# A helical minibinder against a Methanobrevibacter cofactor biosynthesis domain

A tyrosine on a β-strand marks this binding site. To one side lies a helix bearing isoleucines and an aspartate, and to the other a hydrophobic patch around a phenylalanine. The target is a dinitrogenase iron-molybdenum cofactor biosynthesis domain-containing protein from Methanobrevibacter.

Target sequence: MSYKVAIASNDGVNVNEHFGRAEKFLIYEIHEDETYELLETRKANASCVGDGNNGNQRNKVIKLIFDVQVVLVANVGPGAIDDLINNDIKPYATSFTIENALNELIKIDNG

The binder has 77 residues and meets the site with helices 1 and 3.

Starting binder: NNYDPARDRRFKRELMDFLMRLQSPTPAELARLERSFRRFSREFRRVARRGGPSKHNRNLFKAVQHQARFRMRALAQ

Co-folded model of the target and the binder:
């Protein structure tokens, strides 16, 4: 069974965006054989103007990544953590490169 | 089922506090948080064996465990 990871990144190399301020999420698929690949980039709020700290904006972001099991971010607030957990999405904060973060996630999930 | 709402609210507060503080801890903070989380984890697991904590708090507990492992691995490098 494969699963999906959303990554808050503005440069495609590092996990470097706050959950509430990320303009896009890179969607990776992780396979049972511990390989992974970039599936797509999903852009947040292309037609909407709002701040990243209210519940309506968080709900829009969660809908954008509704199908992922994990989201990797530079940081995340307590309200967003609650909302993500309630939607069965696990948030992890890291400043690793995407490659290092995915490899660590695979080790944690298998351990 | 040993669900206790007051205990579950305390667990949520403590788990959220751990998770927030583990996002960017100093090395001294990480060492302190690890010791505190080890103690908390013993209580949490004891209660969990009897089906006590909510699903939300079981998921938060896993998130805290994994966040702590990210930080410990960063320091080991």

All structures and binding effects described here are computed, not measured. Each trial mutates the parent sequence, meaning the best binder so far, and is compared with it.

## Helix 3 near the target's Y92 and F96

Trial 1 is H66N+R73A. The binder's H66 hydrogen-bonds to target Y92 and rests against Y92 and I108, while R73 forms a salt bridge with target E104, close to K107. The predicted outcome is a gain in binding, and this variant becomes the parent sequence. N66 keeps the histidine's contacts, and A73 still touches E104. Relief of repulsion from K107 may outweigh the lost bridge, though neither mutation is tested alone.

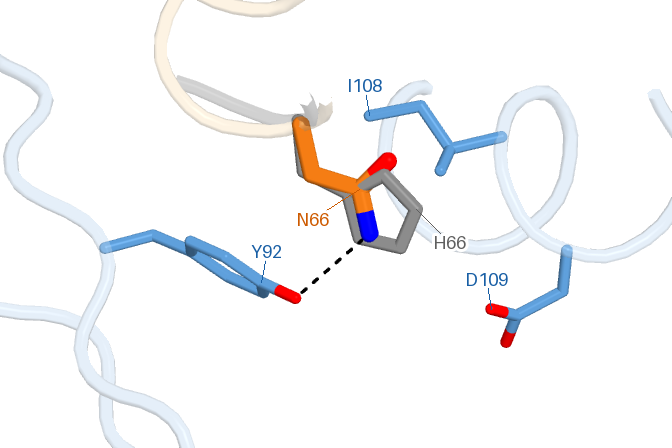
H66N beside target Y92, I108 and D109, with the old side chain gray, the new one orange and target residues blue. The close-ups each come from a single predicted structure, whose polar contacts are dashed; some don't hold up in repeat predictions, and the text doesn't count them.

Trial 2 is K12N+A74V. K12, on helix 1, forms a salt bridge with target D82, and A74 touches target F96. Against the parent sequence, modelled binding is worse. V74 still meets F96, but N12 has no steady partner, making the lost charge pair the likelier cause.

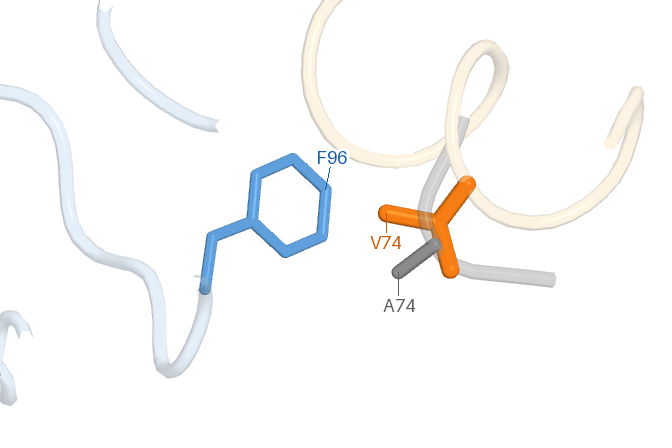
A74V beside target F96.

Trial 3 is M16L+R71H. M16, on helix 1, lies against target P78 and I81, while R71 grazes target A93, T94 and S95. The pair is a predicted step backward. L16 keeps both contacts and adds target D82, H71 makes no lasting contact, and binder Q77 gains a hydrogen bond to target E104. These contacts do not readily explain the loss.

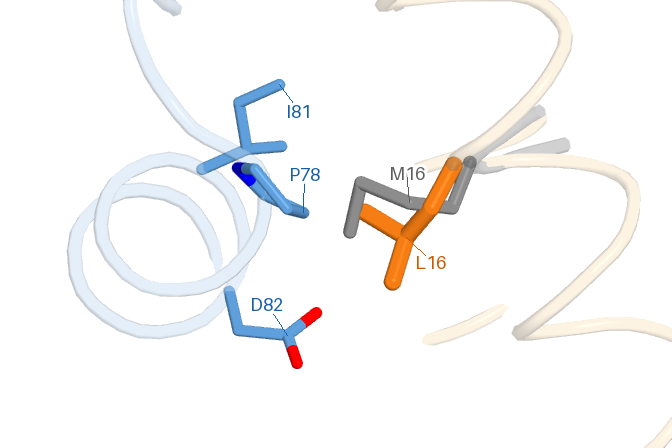
M16L beside target P78, I81 and D82.

## The target surface from I81 to K90

Trial 4 examines K62E, at a helix 3 lysine lying against target K90. Computed binding is enhanced, and the mutation is carried forward. E62 keeps the packing and adds a salt bridge to K90. Replacing neighboring like charges with opposite ones probably accounts for the gain.

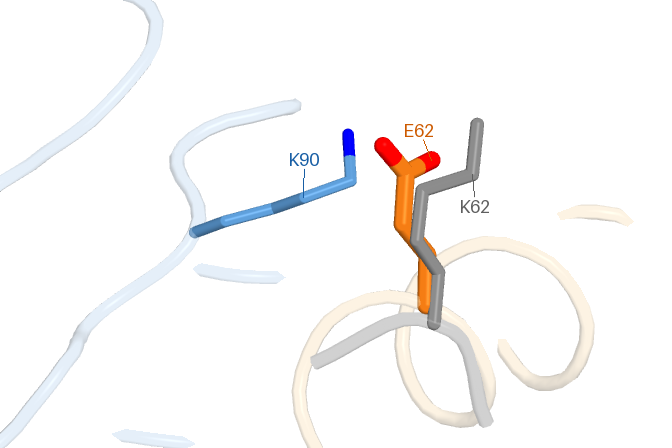
K62E beside target K90.

Trial 5 is L19P+A63E. L19, on helix 1, contacts target I81, and A63, on helix 3, brushes target I85, K90 and Y92. The predicted outcome is a large loss. No reliable bound structure emerges, so the new contacts are unknown. Proline may disrupt helix 1, glutamate may crowd a tight space, or both.

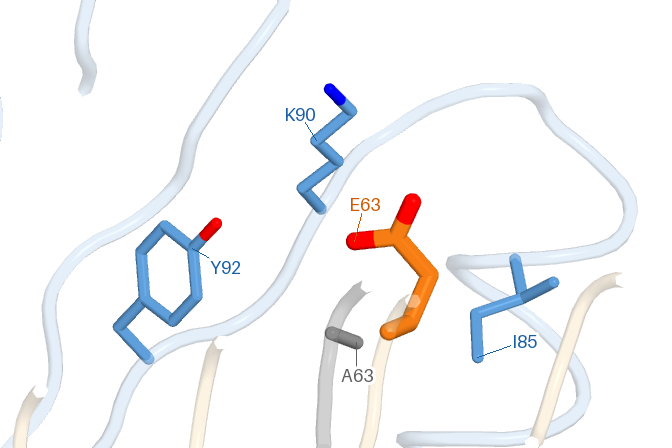
A63E with target I85, K90 and Y92.

Trial 6 is K12T+L60A. K12 pairs with target D82, and L60, on helix 3, rests on target I85. Modelled binding comes out worse than for the parent sequence. T12 loses the bridge, A60 scarcely reaches I85, and binder H56 loses its hydrogen bond to target N86. Either mutation could be responsible.

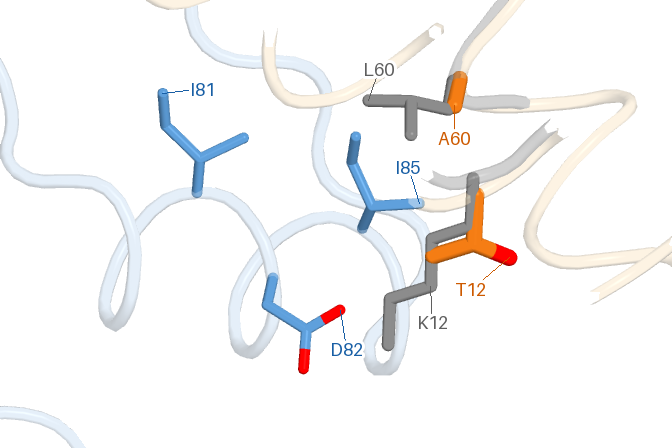
L60A and K12T with target I81, D82 and I85.

Trial 7 is H56Y+N66H. H56, on helix 3, hydrogen-bonds to target D82 and N86 and touches I85, while N66 contacts target Y92 and I108. The pair is predicted to be neither a gain nor a loss, and the parent sequence stays. Y56 keeps the D82 bond and packs against N86 without bonding to it, and H66 matches the asparagine's contacts. Added packing may offset the missing bond.

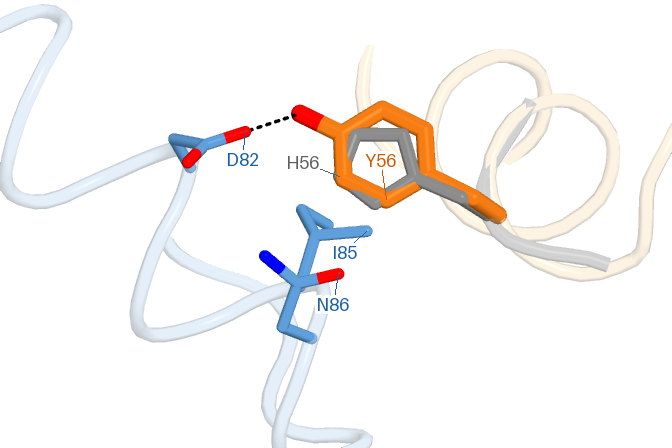
H56Y beside target D82, I85 and N86.

Trial 8 examines L60V, at the leucine resting on target I85. Computed binding is greatly diminished. V60 still touches I85, but binder K55 loses its salt bridge to target D88, and H56 loses its hold on target D82. Valine is shorter, β-branched and less suited to helices, so it may shift this stretch of helix 3. A seemingly conservative mutation can disturb contacts several residues away.

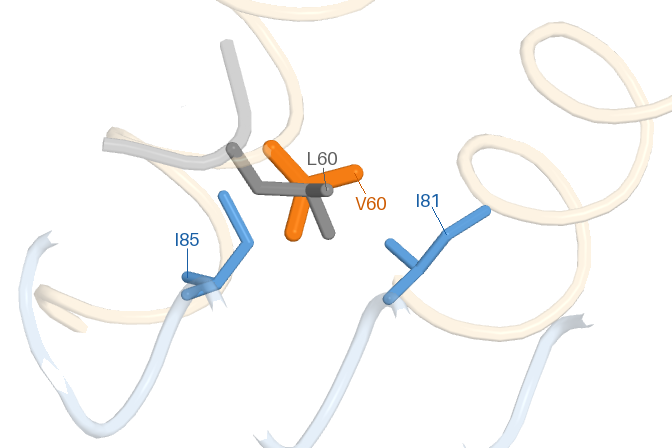
L60V beside target I81 and I85.

Trial 9 is N59W. N59, on helix 3, touches target I85 and hydrogen-bonds to target D88. The predicted outcome is a loss. W59 lies against target I85, D88 and K90 without the hydrogen bond, and its bulky ring may fit poorly among those charged groups.

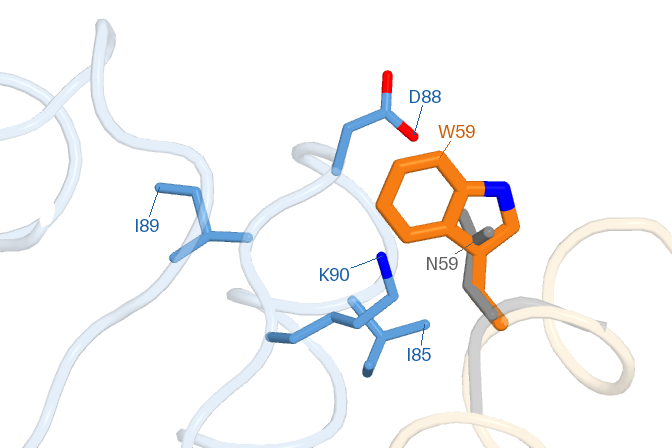
N59W beside target I85, D88, I89 and K90.

## The target's strand and hydrophobic patch

Trial 10 is N66H+R71A. N66 bonds to target Y92 and touches I108, and in this parent sequence R71 hydrogen-bonds to the backbone of target A93. Modelled binding is better, and both mutations are kept. H66, the starting residue, makes the same contacts as N66, while A71 has no steady partner. The contacts do not explain the gain. Alanine may spare the cost of immobilizing and desolvating an arginine, but its effect is not isolated.

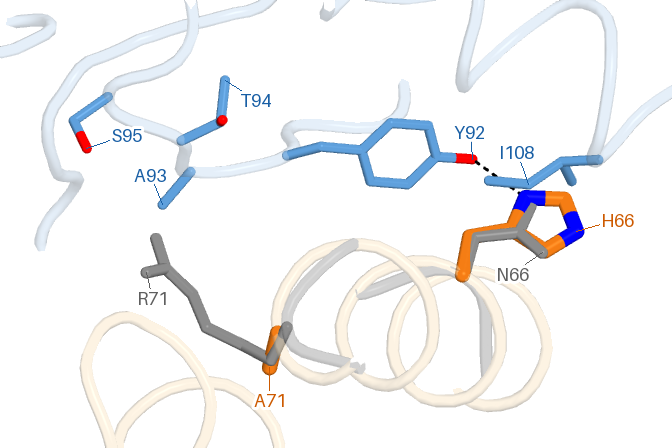
N66H and R71A with target Y92, A93, T94, S95 and I108.

Trial 11 is M16Q+F70I. M16 touches target P78, I81 and D82, while F70, on helix 3, spreads across target Y92, T94, F96, A101, E104, L105 and I108. Predicted binding neither improves nor declines, and the pair is not kept. Q16 only skims P78 and D82, and I70 reaches just Y92 and I108. New contacts from binder M20 to target I81 and binder A63 to target K90 may compensate, but so much lost packing makes the tolerance hard to explain.

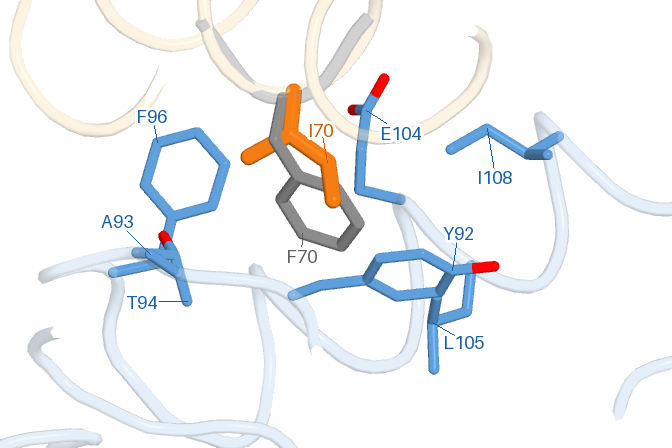
F70I among target Y92, A93, T94, F96, E104, L105 and I108.

## Both flanks of the strand

Trial 12 examines N59L, where the asparagine now touches target I85 and K90 and bonds to D88. Computed binding is essentially unaffected, so N59 stays. L59 packs against I85 and D88 with no hydrogen bond. That bond therefore looks replaceable, which points to size or shape as tryptophan's problem.

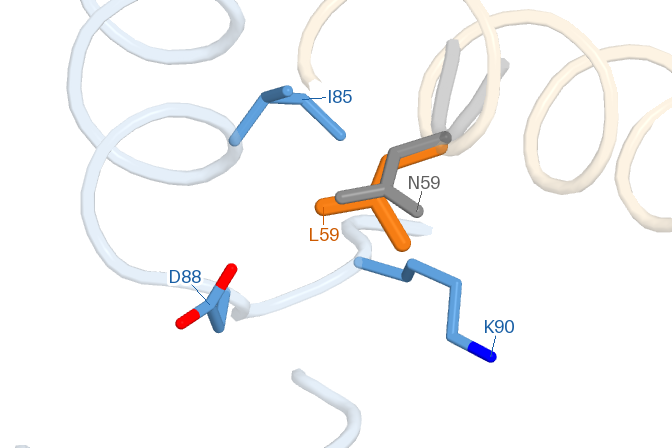
N59L beside target I85, D88 and K90.

Trial 13 is R69D, at a helix 3 arginine leaning on target I108. The predicted outcome is a wash, and R69 stays. D69 touches I108 too, suggesting that charge matters little here.

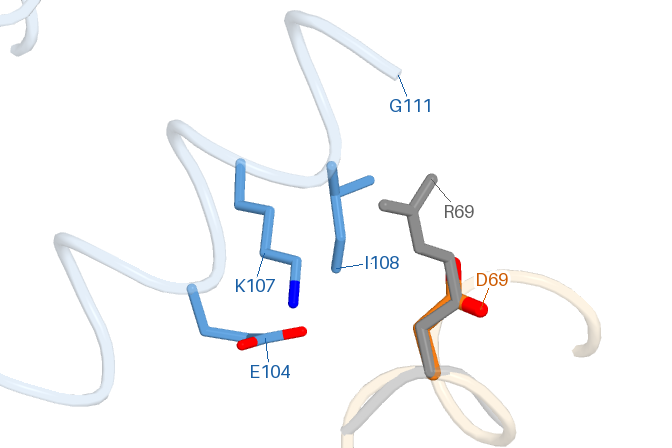
R69D with target E104, K107, I108 and G111.

Trial 14 is L19A+R50E. L19 contacts target I81, while R50, on helix 2, has no stable contact with the target. Modelled binding is about equivalent, and the parent sequence stands. A19 hardly reaches I81, and E50 remains unengaged. The leucine's packing seems dispensable, so its removal alone is unlikely to explain trial 5.

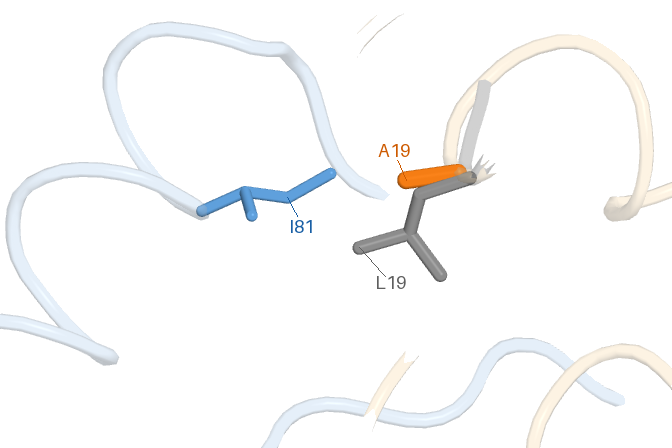
L19A beside target I81.

Trial 15 is L60M+E62D. L60 rests on target I85, and E62 pairs with target K90. The prediction is a step neither forward nor back, and neither mutation is kept. M60 reaches target I81 as well as I85, D62 preserves the bridge, and binder H66 moves its hydrogen bond from target Y92 to D109. Methionine, like leucine, is hydrophobic and unbranched at the β-carbon, which may be why it is tolerated.

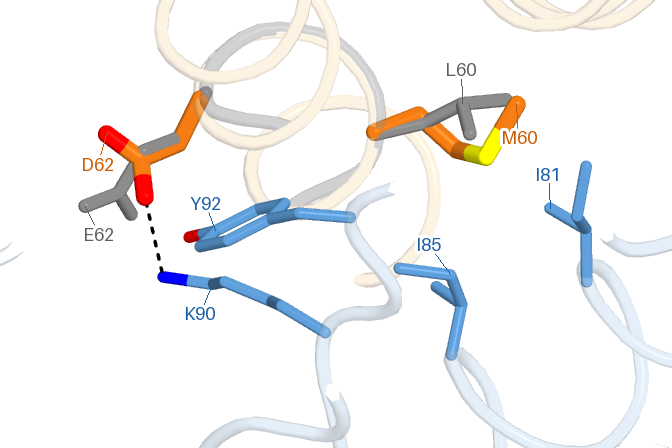
L60M and E62D with target I81, I85, K90 and Y92.

Trial 16 examines H56N+F70M. H56 bonds to target D82 and N86, and F70 covers the patch around target F96. Computed binding is diminished. N56 keeps I85 and N86 but loses D82, and M70 touches only target F96 and E104. Since trial 11 tolerates reduced packing at position 70, the lost D82 bond is a plausible cause, though the two effects cannot be separated.

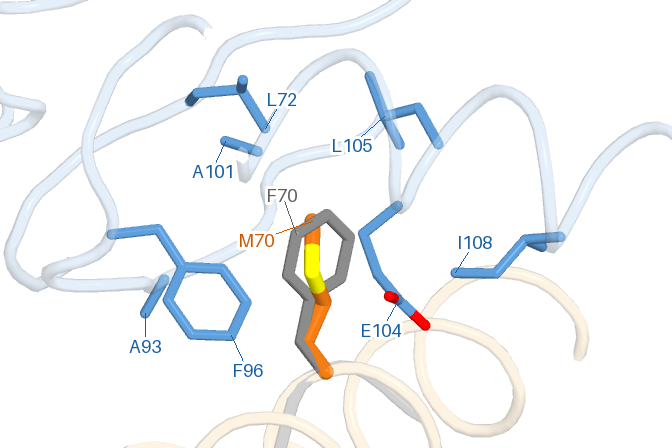
F70M among target L72, A93, F96, A101, E104, L105 and I108.

## The whole interface

The best design is the parent sequence from trial 10, which differs from the start by K62E+R71A+R73A. It is predicted to bind far better than the start, with a confidently modelled interface.

Final binder: NNYDPARDRRFKRELMDFLMRLQSPTPAELARLERSFRRFSREFRRVARRGGPSKHNRNLFEAVQHQARFAMAALAQ

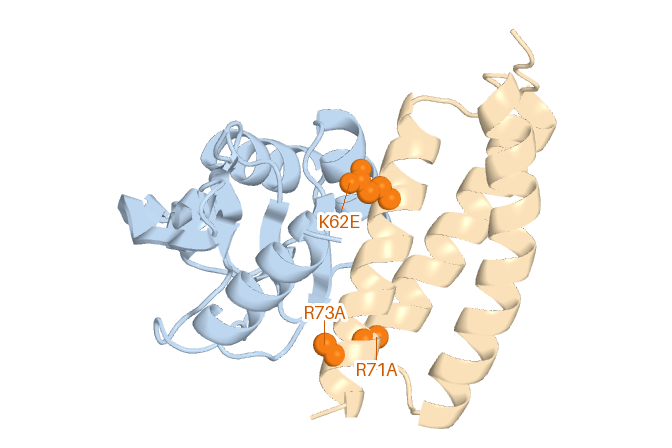
The final complex, with the target pale blue, the binder pale orange and side chains that differ from the start as orange spheres.

The predictions favor complementary charges. The clearest case is an acidic residue at binder position 62 facing target K90. Lysines at 12 and 55 pair with target D82 and D88, although 12 is changed only alongside other mutations and 55 is untested. Near target I85, they favor leucine or methionine at 60, and a residue at 56 that can hydrogen-bond to D82, such as histidine or tyrosine.

Further along helix 3, histidine or asparagine at 66 suits target Y92. Phenylalanine at 70 covers the hydrophobic patch most fully, though one variant with isoleucine holds level. Alanines replace the arginines at 71 and 73 in improved variants, while 69 tolerates a charge reversal. The predictions argue against valine at 60, tryptophan at 59, and the combination of proline at 19 with glutamate at 63.